# Tuning a minibinder against 6-carboxy-5,6,7,8-tetrahydropterin synthase

The starting design is a 75-residue minibinder that lays its first helix across strands, loops and a helix of 6-carboxy-5,6,7,8-tetrahydropterin synthase from Bergeyella porcorum. Nothing has been assayed; all structures and binding effects are model predictions.

Target: MIRITKIFTFETAHVLYNYDGKCKNMHGHSYKLFVTVKGTPINDVEHPKNGMVVDFGDIKTIVKEEIVDVWDHAVLINAGSPHKVLGEDLEQKGHKVIYCNFQPTCENMLYEIAAKIKQRLSGDVTLAYLKLHETENSYGEWFAEEN

Starting design: GGYYTAGQRLAMEAMVDQADVENPDDPVTEAEKERIVDYVLDNDLEEEFYDFLDKNPYSLSLYLRENGLAGLDDR

Folding the sequences together gives this model.
Amino acid sequence: MIRITKIFTFETAHVLYNYDGKCKNMHGHSYKLFVTVKGTPINDVEHPKNGMVVDFGDIKTIVKEEIVDVWDHAVLINAGSPHKVLGEDLEQKGHKVIYCNFQPTCENMLYEIAAKIKQRLSGDVTLAYLKLHETENSYGEWFAEEN
Amino acid sequence: GGYYTAGQRLAMEAMVDQADVENPDDPVTEAEKERIVDYVLDNDLEEEFYDFLDKNPYSLSLYLRENGLAGLDDR
């Protein structure tokens, strides 16, 4: 089994609502996402992708379509929060808004990323690991062995 | 310090637009909003700006004046 990793970046704002209503702060980050998949390299001299676990271009397509292009330059808002109206106001001002059914913390974003990517992987290739930097010095991790 | 990300700018642009919506009787221009965003981010004043908007119900024009950013509006 070999692991291969592709790295992505995106610029995303999020609003984290305090349950008691104290905090309405918007914060924005340069996220850095490490996506690690694993499998056995193709061993077939007639196969156009002989020697690869998976084409990096296929991983790029999956992750861009499901995550990066969706969240890049967007404001993530918890649709279950009492502040859904904020999202509507921002959209009227021309902002890109993504309504999440979760509180958009680094941890919950990792769960969503894992779910979206796993649905798109096929064959013997599996998602092994994710790392999501929220800042240069702060990141969350998702391990397939623990999930 | 002294450096901000595109994500931080995106968030501040959204916040300034929300303030404009919350206080429609105090309209400011798009150029004035951009001046506020630049000033806040260039000087690391996000927390102070949020506190200001809480104390002075979303008044961007007052913020411009109190921070010496209202030069074009002096006319």

Early in helix 1, the backbone of binder G7 hydrogen-bonds to target E11. Binder L10 nestles among target T12, A13, H73 and A74, and binder A11 rests against target M26 and H27. Farther along, binder Q18 touches target L86, and binder D20 forms a salt bridge with target K93. From helix 3, binder Y50 hydrogen-bonds to the backbone of target M26.

## 1. Q18I + P57D

In simulations of the complex, this variant is predicted to bind far more favorably than the start. Where glutamine touched target L86, isoleucine also reaches M26 and L90, and binder M15 gains target K24 and N25. Loop position 57 makes no lasting contact, so the likelier cause is a nonpolar side chain meeting a nonpolar patch. This becomes the working design.

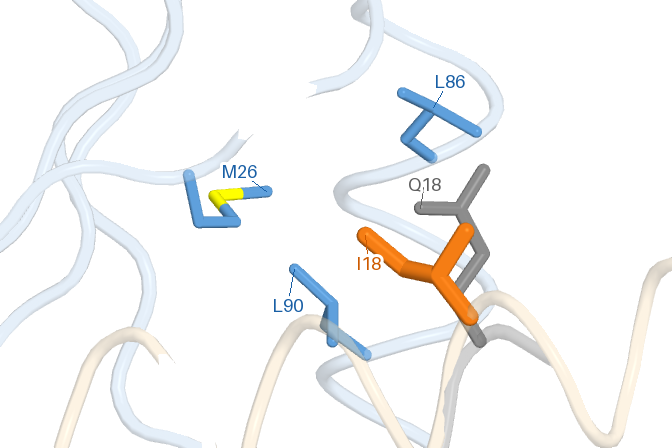
Q18I beside target M26, L86 and L90, with the old side chain gray, the new one orange and target residues blue. Here and below, any dashes link polar atoms that lie close in one sampled model; some don't hold up in repeat predictions, and the text doesn't count them.

## 2. E22Q + Y50R

Swap in this pair and predicted binding stays about the same. Glutamine gives up a salt bridge with target K24, but arginine adds a hydrogen bond to that lysine's backbone, and binder D54 pairs with its charge. Gains and losses may cancel, and the working design stands.

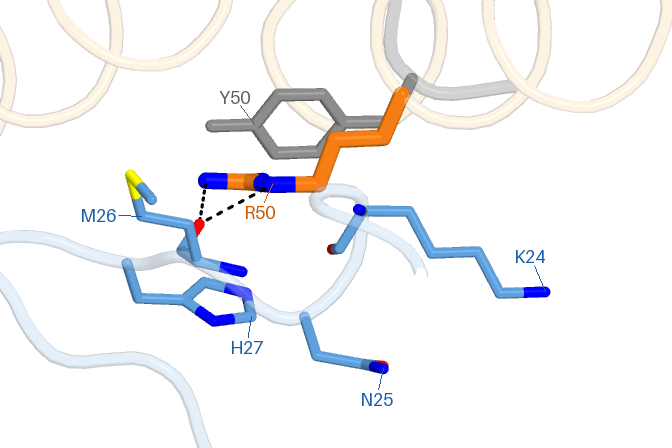
Y50R beside target K24, N25, M26 and H27.

## 3. T5Y + D17L + I18L + E22Q

Predicted affinity falls sharply, and no reliable bound arrangement emerges. Leucine cannot replace binder D17's hydrogen bond to target H95, and I18L reshapes a hydrophobic contact, but no single mutation can be blamed.

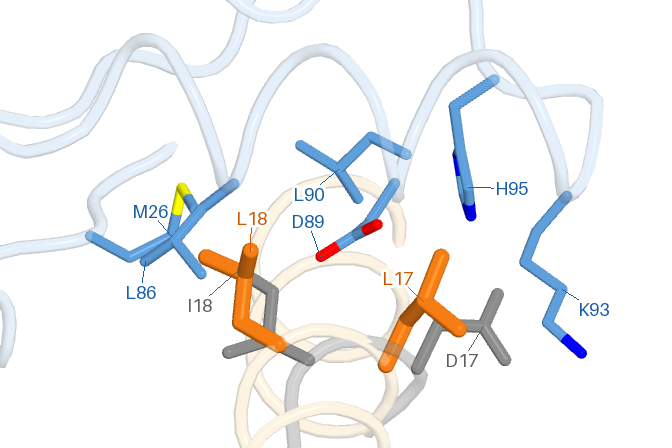
I18L and D17L near target M26, L86, L90, K93 and H95.

## 4. A11S + E13I

This variant is predicted to bind less favorably than the working design. Serine adds a hydrogen bond to the backbone of target G28, while position 13 still only grazes target H95. Binder M15 and I18 lose some packing, which, with the cost of desolvating a hydroxyl, may outweigh the new bond.

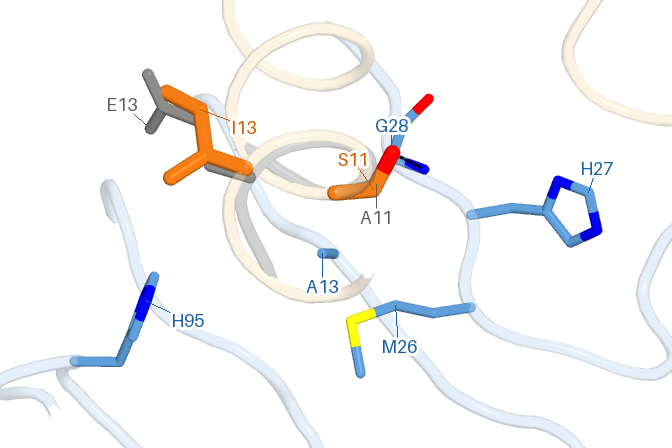
A11S and E13I near target M26, H27, G28 and H95.

## 5. L10S + A14P

Make these substitutions and the model predicts a far weaker binder, which it cannot place with confidence. Serine lacks the bulk that leucine set against target A13 and H73. Proline, replacing an alanine beside target L90, probably disrupts helix 1.

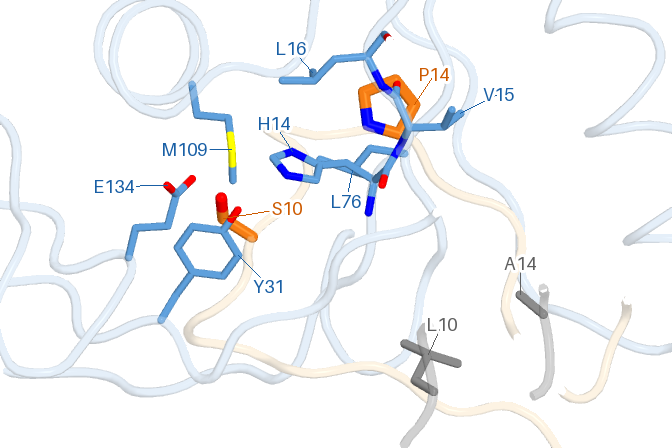
L10S and A14P laid onto the working design's pose, with target residues including H14, V15 and L16.

## 6. Q8A + E13S + I18S + V21F

Computed affinity falls. Positions 8 and 13 remain peripheral, but serine 18 only skims target M26, L86 and L90, and phenylalanine 21 loses valine's contact with target D89. Lost packing at these two sites is the likely cause.

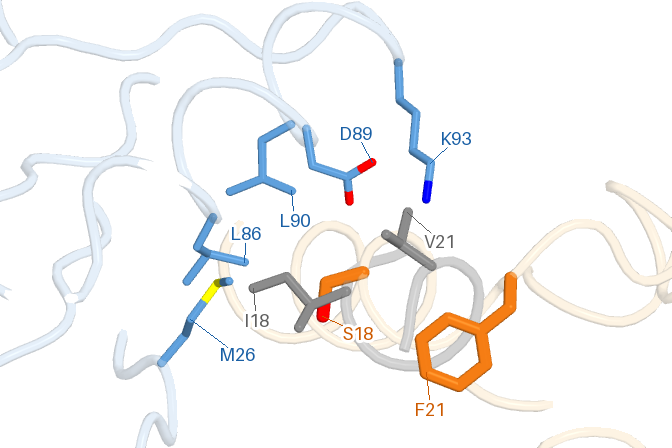
I18S and V21F near target M26, L86, D89, L90 and K93.

## 7. Y50R + E66A

In simulations, this variant is predicted to bind about as favorably as the working design. Like tyrosine, arginine touches target H27 and hydrogen-bonds to the backbone of target M26, which may make them interchangeable here. Position 66, in helix 4, stays out of the interface.

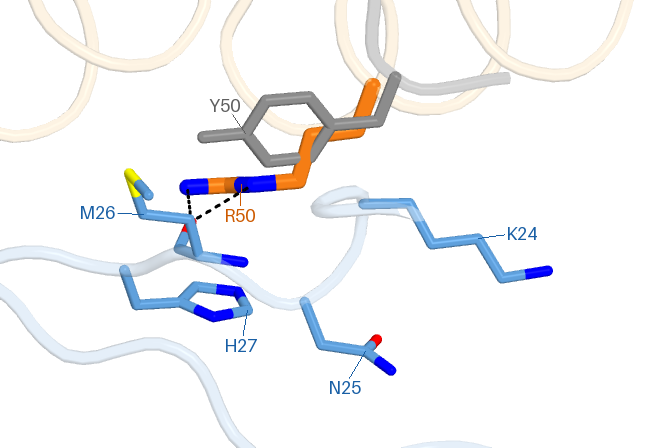
Y50R against target K24 through H27.

## 8. M12L + D20E + V21I + K55E

Introduce these four and predicted binding is essentially unchanged. Glutamate 20 preserves the salt bridge with target K93, and isoleucine 21 touches that lysine as well as target D89. Positions 12 and 55 make no lasting contact.

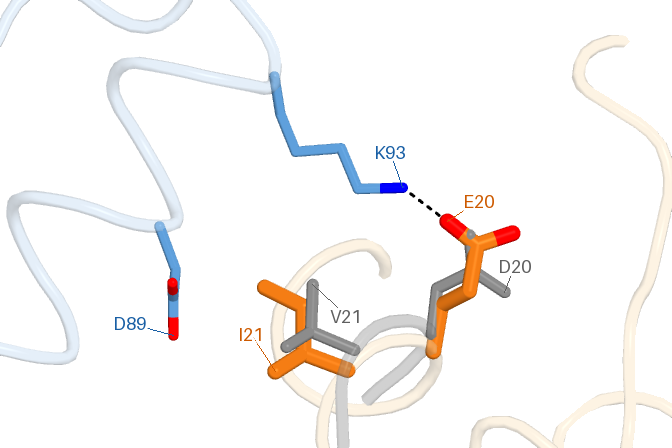
V21I and D20E beside target D89 and K93.

## 9. Q8L + M15L + E22Q + Y50N

Predicted affinity stays level. Leucine 8 gains target H27, while leucine 15 keeps target M26 but loses K24 and N25. Glutamine 22 trades the salt bridge for a hydrogen bond to target D89, and asparagine 50 maintains the backbone bond. The exchanges appear to balance.

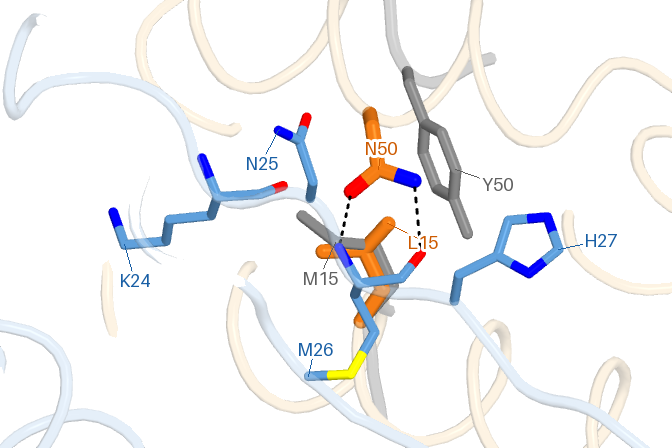
Y50N and M15L beside target K24 through H27.

## 10. V21I + E22L

The modelled complex is about as favorable as before. Isoleucine adds contact with target K93, while leucine forfeits the salt bridge to target K24, suggesting that this bridge is dispensable. Binder I18 also loses some packing, without an evident net cost.

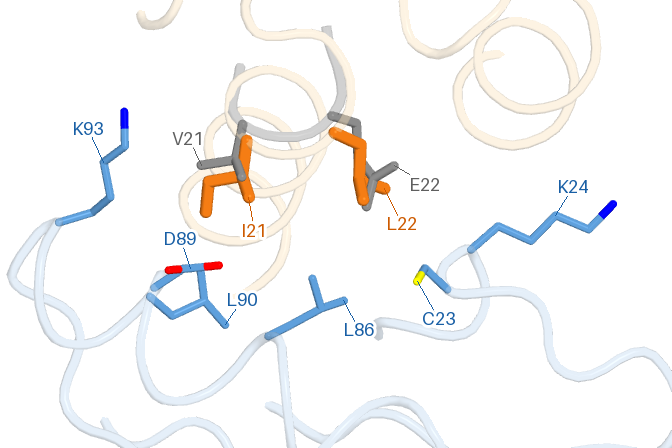
V21I and E22L near target C23, K24, L86, D89 and K93.

## 11. L10Y + E22Q

Swap these in and the binder is predicted to be weaker. Tyrosine exchanges target T12 for V75 and hydrogen-bonds to the backbone of target H73, but binder A11 and M15 lose contacts along target K24 to M26. Since E22Q appears in neutral variants, the bulky ring is the likelier cause.

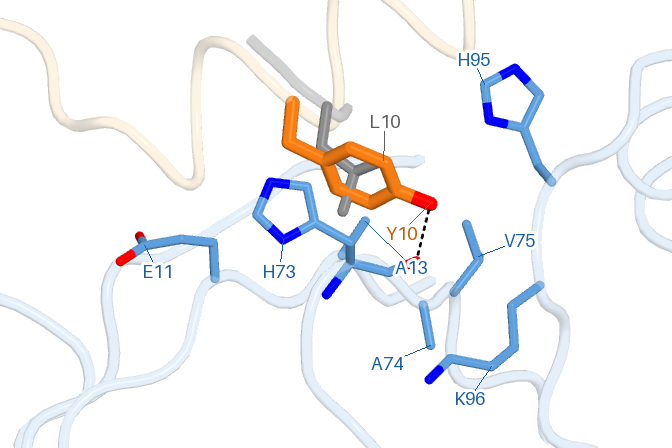
L10Y near target A13, H73, A74 and V75.

## 12. G2S + E46M

Computed affinity holds steady. Loop position 2 makes no lasting contact, and methionine 46, in helix 3, merely brushes target M26. Neither seems placed to contribute much.

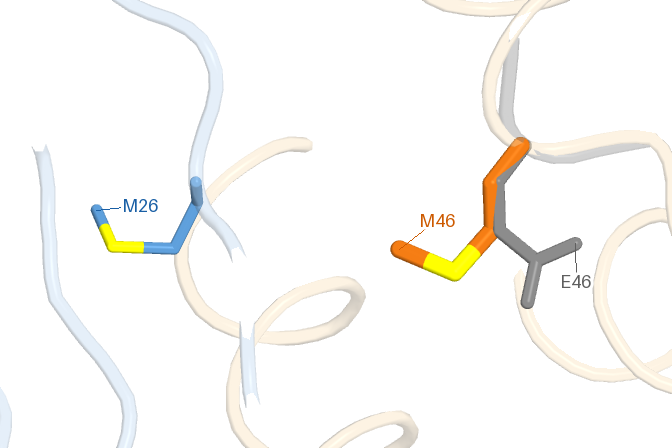
E46M near target M26.

## 13. L10A + A14L + D17G + Y58H

In simulations, this variant is predicted to bind far less favorably and has no dependable placement. Plausibly, alanine 10 underfills leucine's site, leucine 14 crowds target L90, and glycine 17 both loosens the helix and gives up the bond to target H95. These effects cannot be separated.

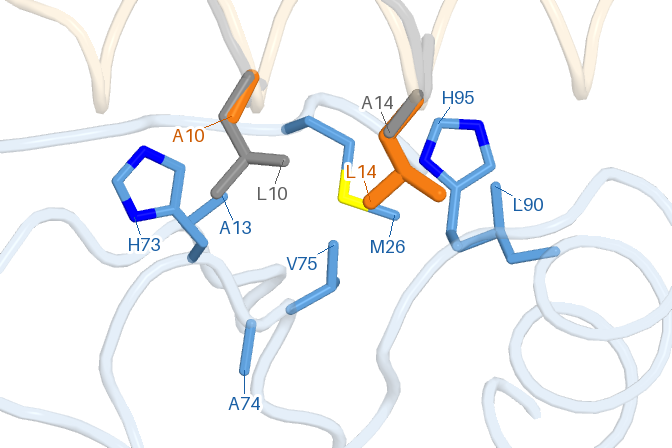
A14L and L10A laid onto the working design's pose, near target A13, M26, H73 and L90.

## 14. A11L + I18V

Introduce this pair and predicted binding weakens. Valine still reaches the hydrophobic patch, but leucine 11 leaves target M26 and H27 for E11, T12, A13 and H73. The binder shifts and its G7 loses the hydrogen bond to target E11, suggesting that leucine is too large for alanine's site.

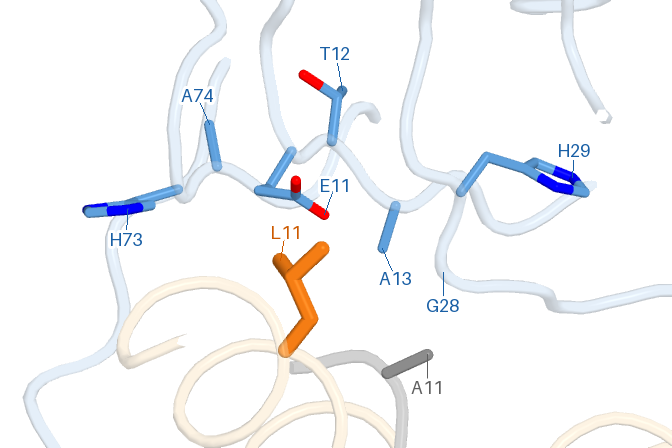
A11L near target E11, T12, A13 and H73.

## 15. Q8V + A11M + D20Y + V21P

Predicted affinity drops steeply, leaving the bound arrangement uncertain. Methionine may overfill position 11, tyrosine cannot form the salt bridge with target K93, and proline may distort helix 1.

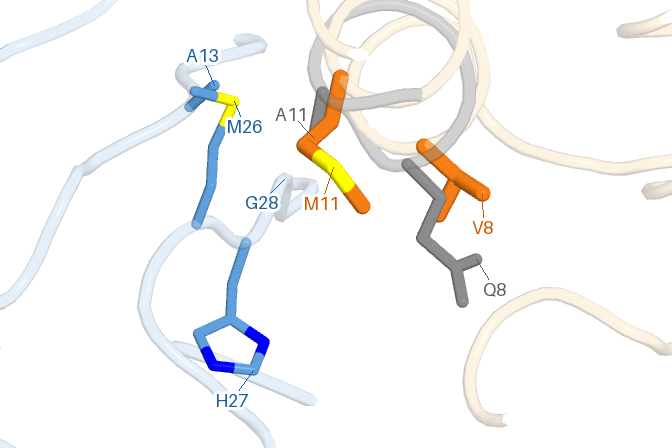
A11M and Q8V near target A13, M26, H27 and G28.

## 16. E13Q + E22Q + E46D + Y50R

This variant is predicted to bind more favorably than the working design. Arginine hydrogen-bonds to the backbones of target K24 and M26, glutamine 22 turns from target K24 to D89, and binder M15 and I18 gain target C23. Yet E22Q + Y50R alone was neutral, so E13Q, E46D or both appear to matter, although their sparse contacts do not show how. All four mutations join the working design.

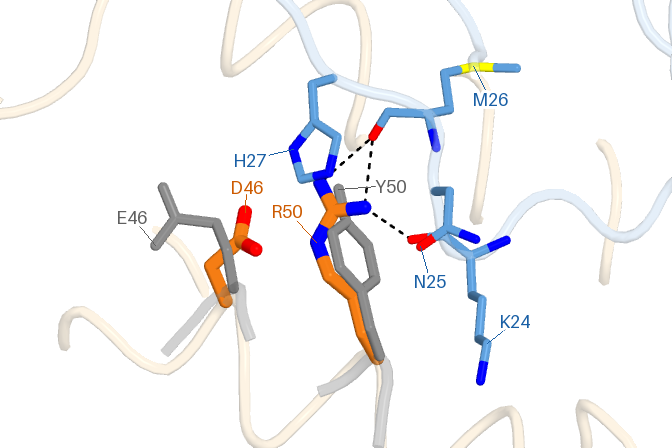
Y50R and E46D near target K24 through H27.

## 17. M15S + D20E + R50D + Y58F

Make these changes and the binder is predicted to be far weaker. Serine loses methionine's packing across target C23, K24 and M26. Aspartate bonds to target N25 but cannot donate arginine's backbone hydrogen bonds, and phenylalanine 58 leaves target K22 and C23. Glutamate 20 keeps its salt bridge, pointing to the loosened hold on this loop.

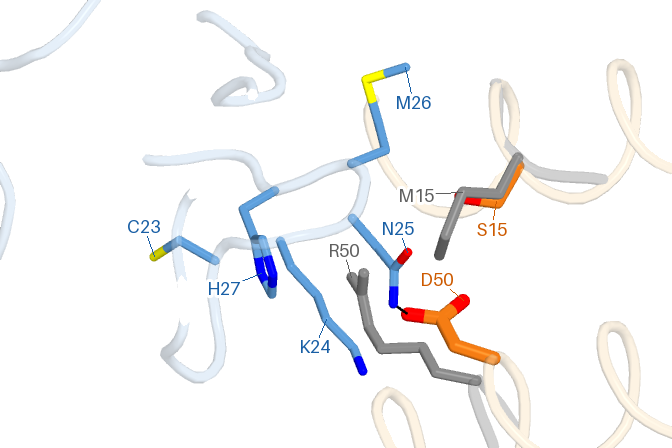
R50D and M15S beside target C23 through H27.

## 18. I18A + R50Y

Computed affinity falls sharply. Alanine scarcely reaches target L86 and L90. Tyrosine keeps the backbone bond to target M26 but not to K24, and binder D54 loses its salt bridge to that lysine. Tyrosine served in earlier designs, which casts suspicion on I18A, though both may contribute.

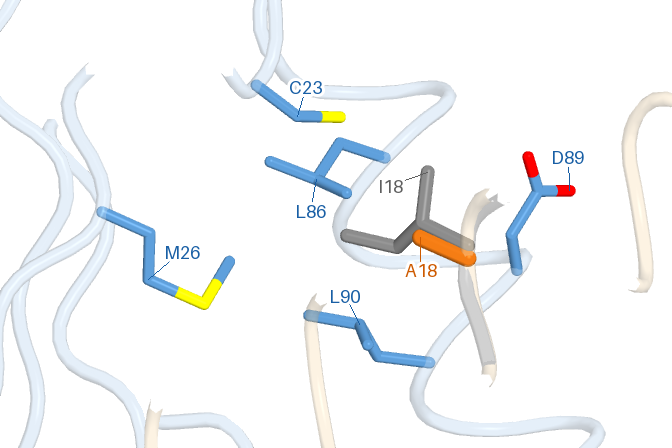
I18A near target C23, M26, L86, D89 and L90.

## 19. Q8F + V21A + E30L + Y58K

In simulations, this variant is predicted to bind far less favorably, with no trustworthy pose. Alanine offers less surface than valine to target D89, Q92 and K93, and lysine 58 puts a positive charge where tyrosine lay against target K22. Either could hurt, as could the other mutations.

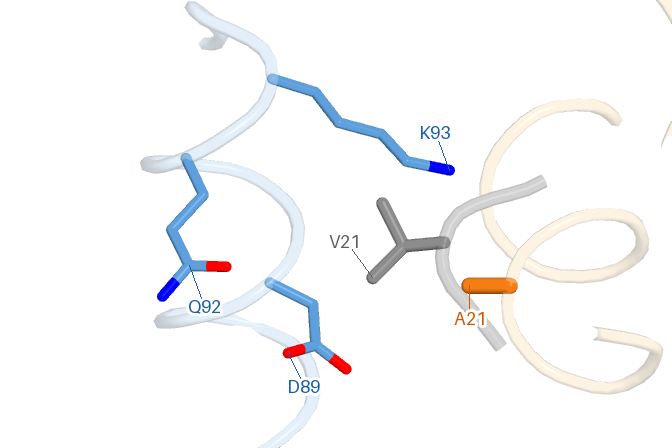
V21A beside target D89, Q92 and K93.

## What this target wants from a binder

The best design is variant 16, carrying E13Q + Q18I + E22Q + E46D + Y50R + P57D. It has a confidently modelled interface and is predicted to bind far better than the start.

Final design: GGYYTAGQRLAMQAMVDIADVQNPDDPVTEAEKERIVDYVLDNDLDEEFRDFLDKNDYSLSLYLRENGLAGLDDR

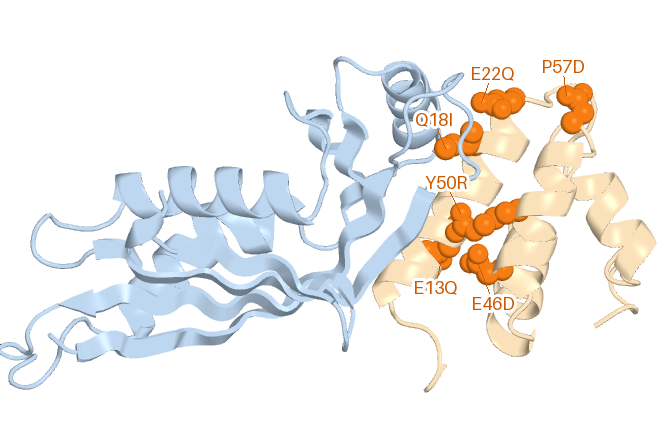
The final complex, with the target pale blue, the binder pale orange and side chains that differ from the start as orange spheres.

Because mutations came in groups, preferences at single positions are inferences. The predictions favor an unbroken helix 1 with well-fitted nonpolar side chains: leucine at 10 against target T12, A13 and H73, a small alanine at 11, isoleucine at 18 against target L86 and L90, and valine or isoleucine at 21. Alongside these, they favor aspartate at 17 for target H95 and either acidic residue at 20 for target K93.

Along target K22 to M26, they favor methionine at 15, with leucine tolerated, tyrosine at 58, and a hydrogen-bond donor at 50. Arginine there and glutamine at 22 belong to the best combination, though the pair alone brings no predicted gain.

The predictions disfavor proline in helix 1, bulk at 11, tyrosine at 10, aspartate at 50, and small side chains at 10, 15 or 18. An added hydrogen bond is no guarantee of better predicted binding when neighboring residues lose their packing.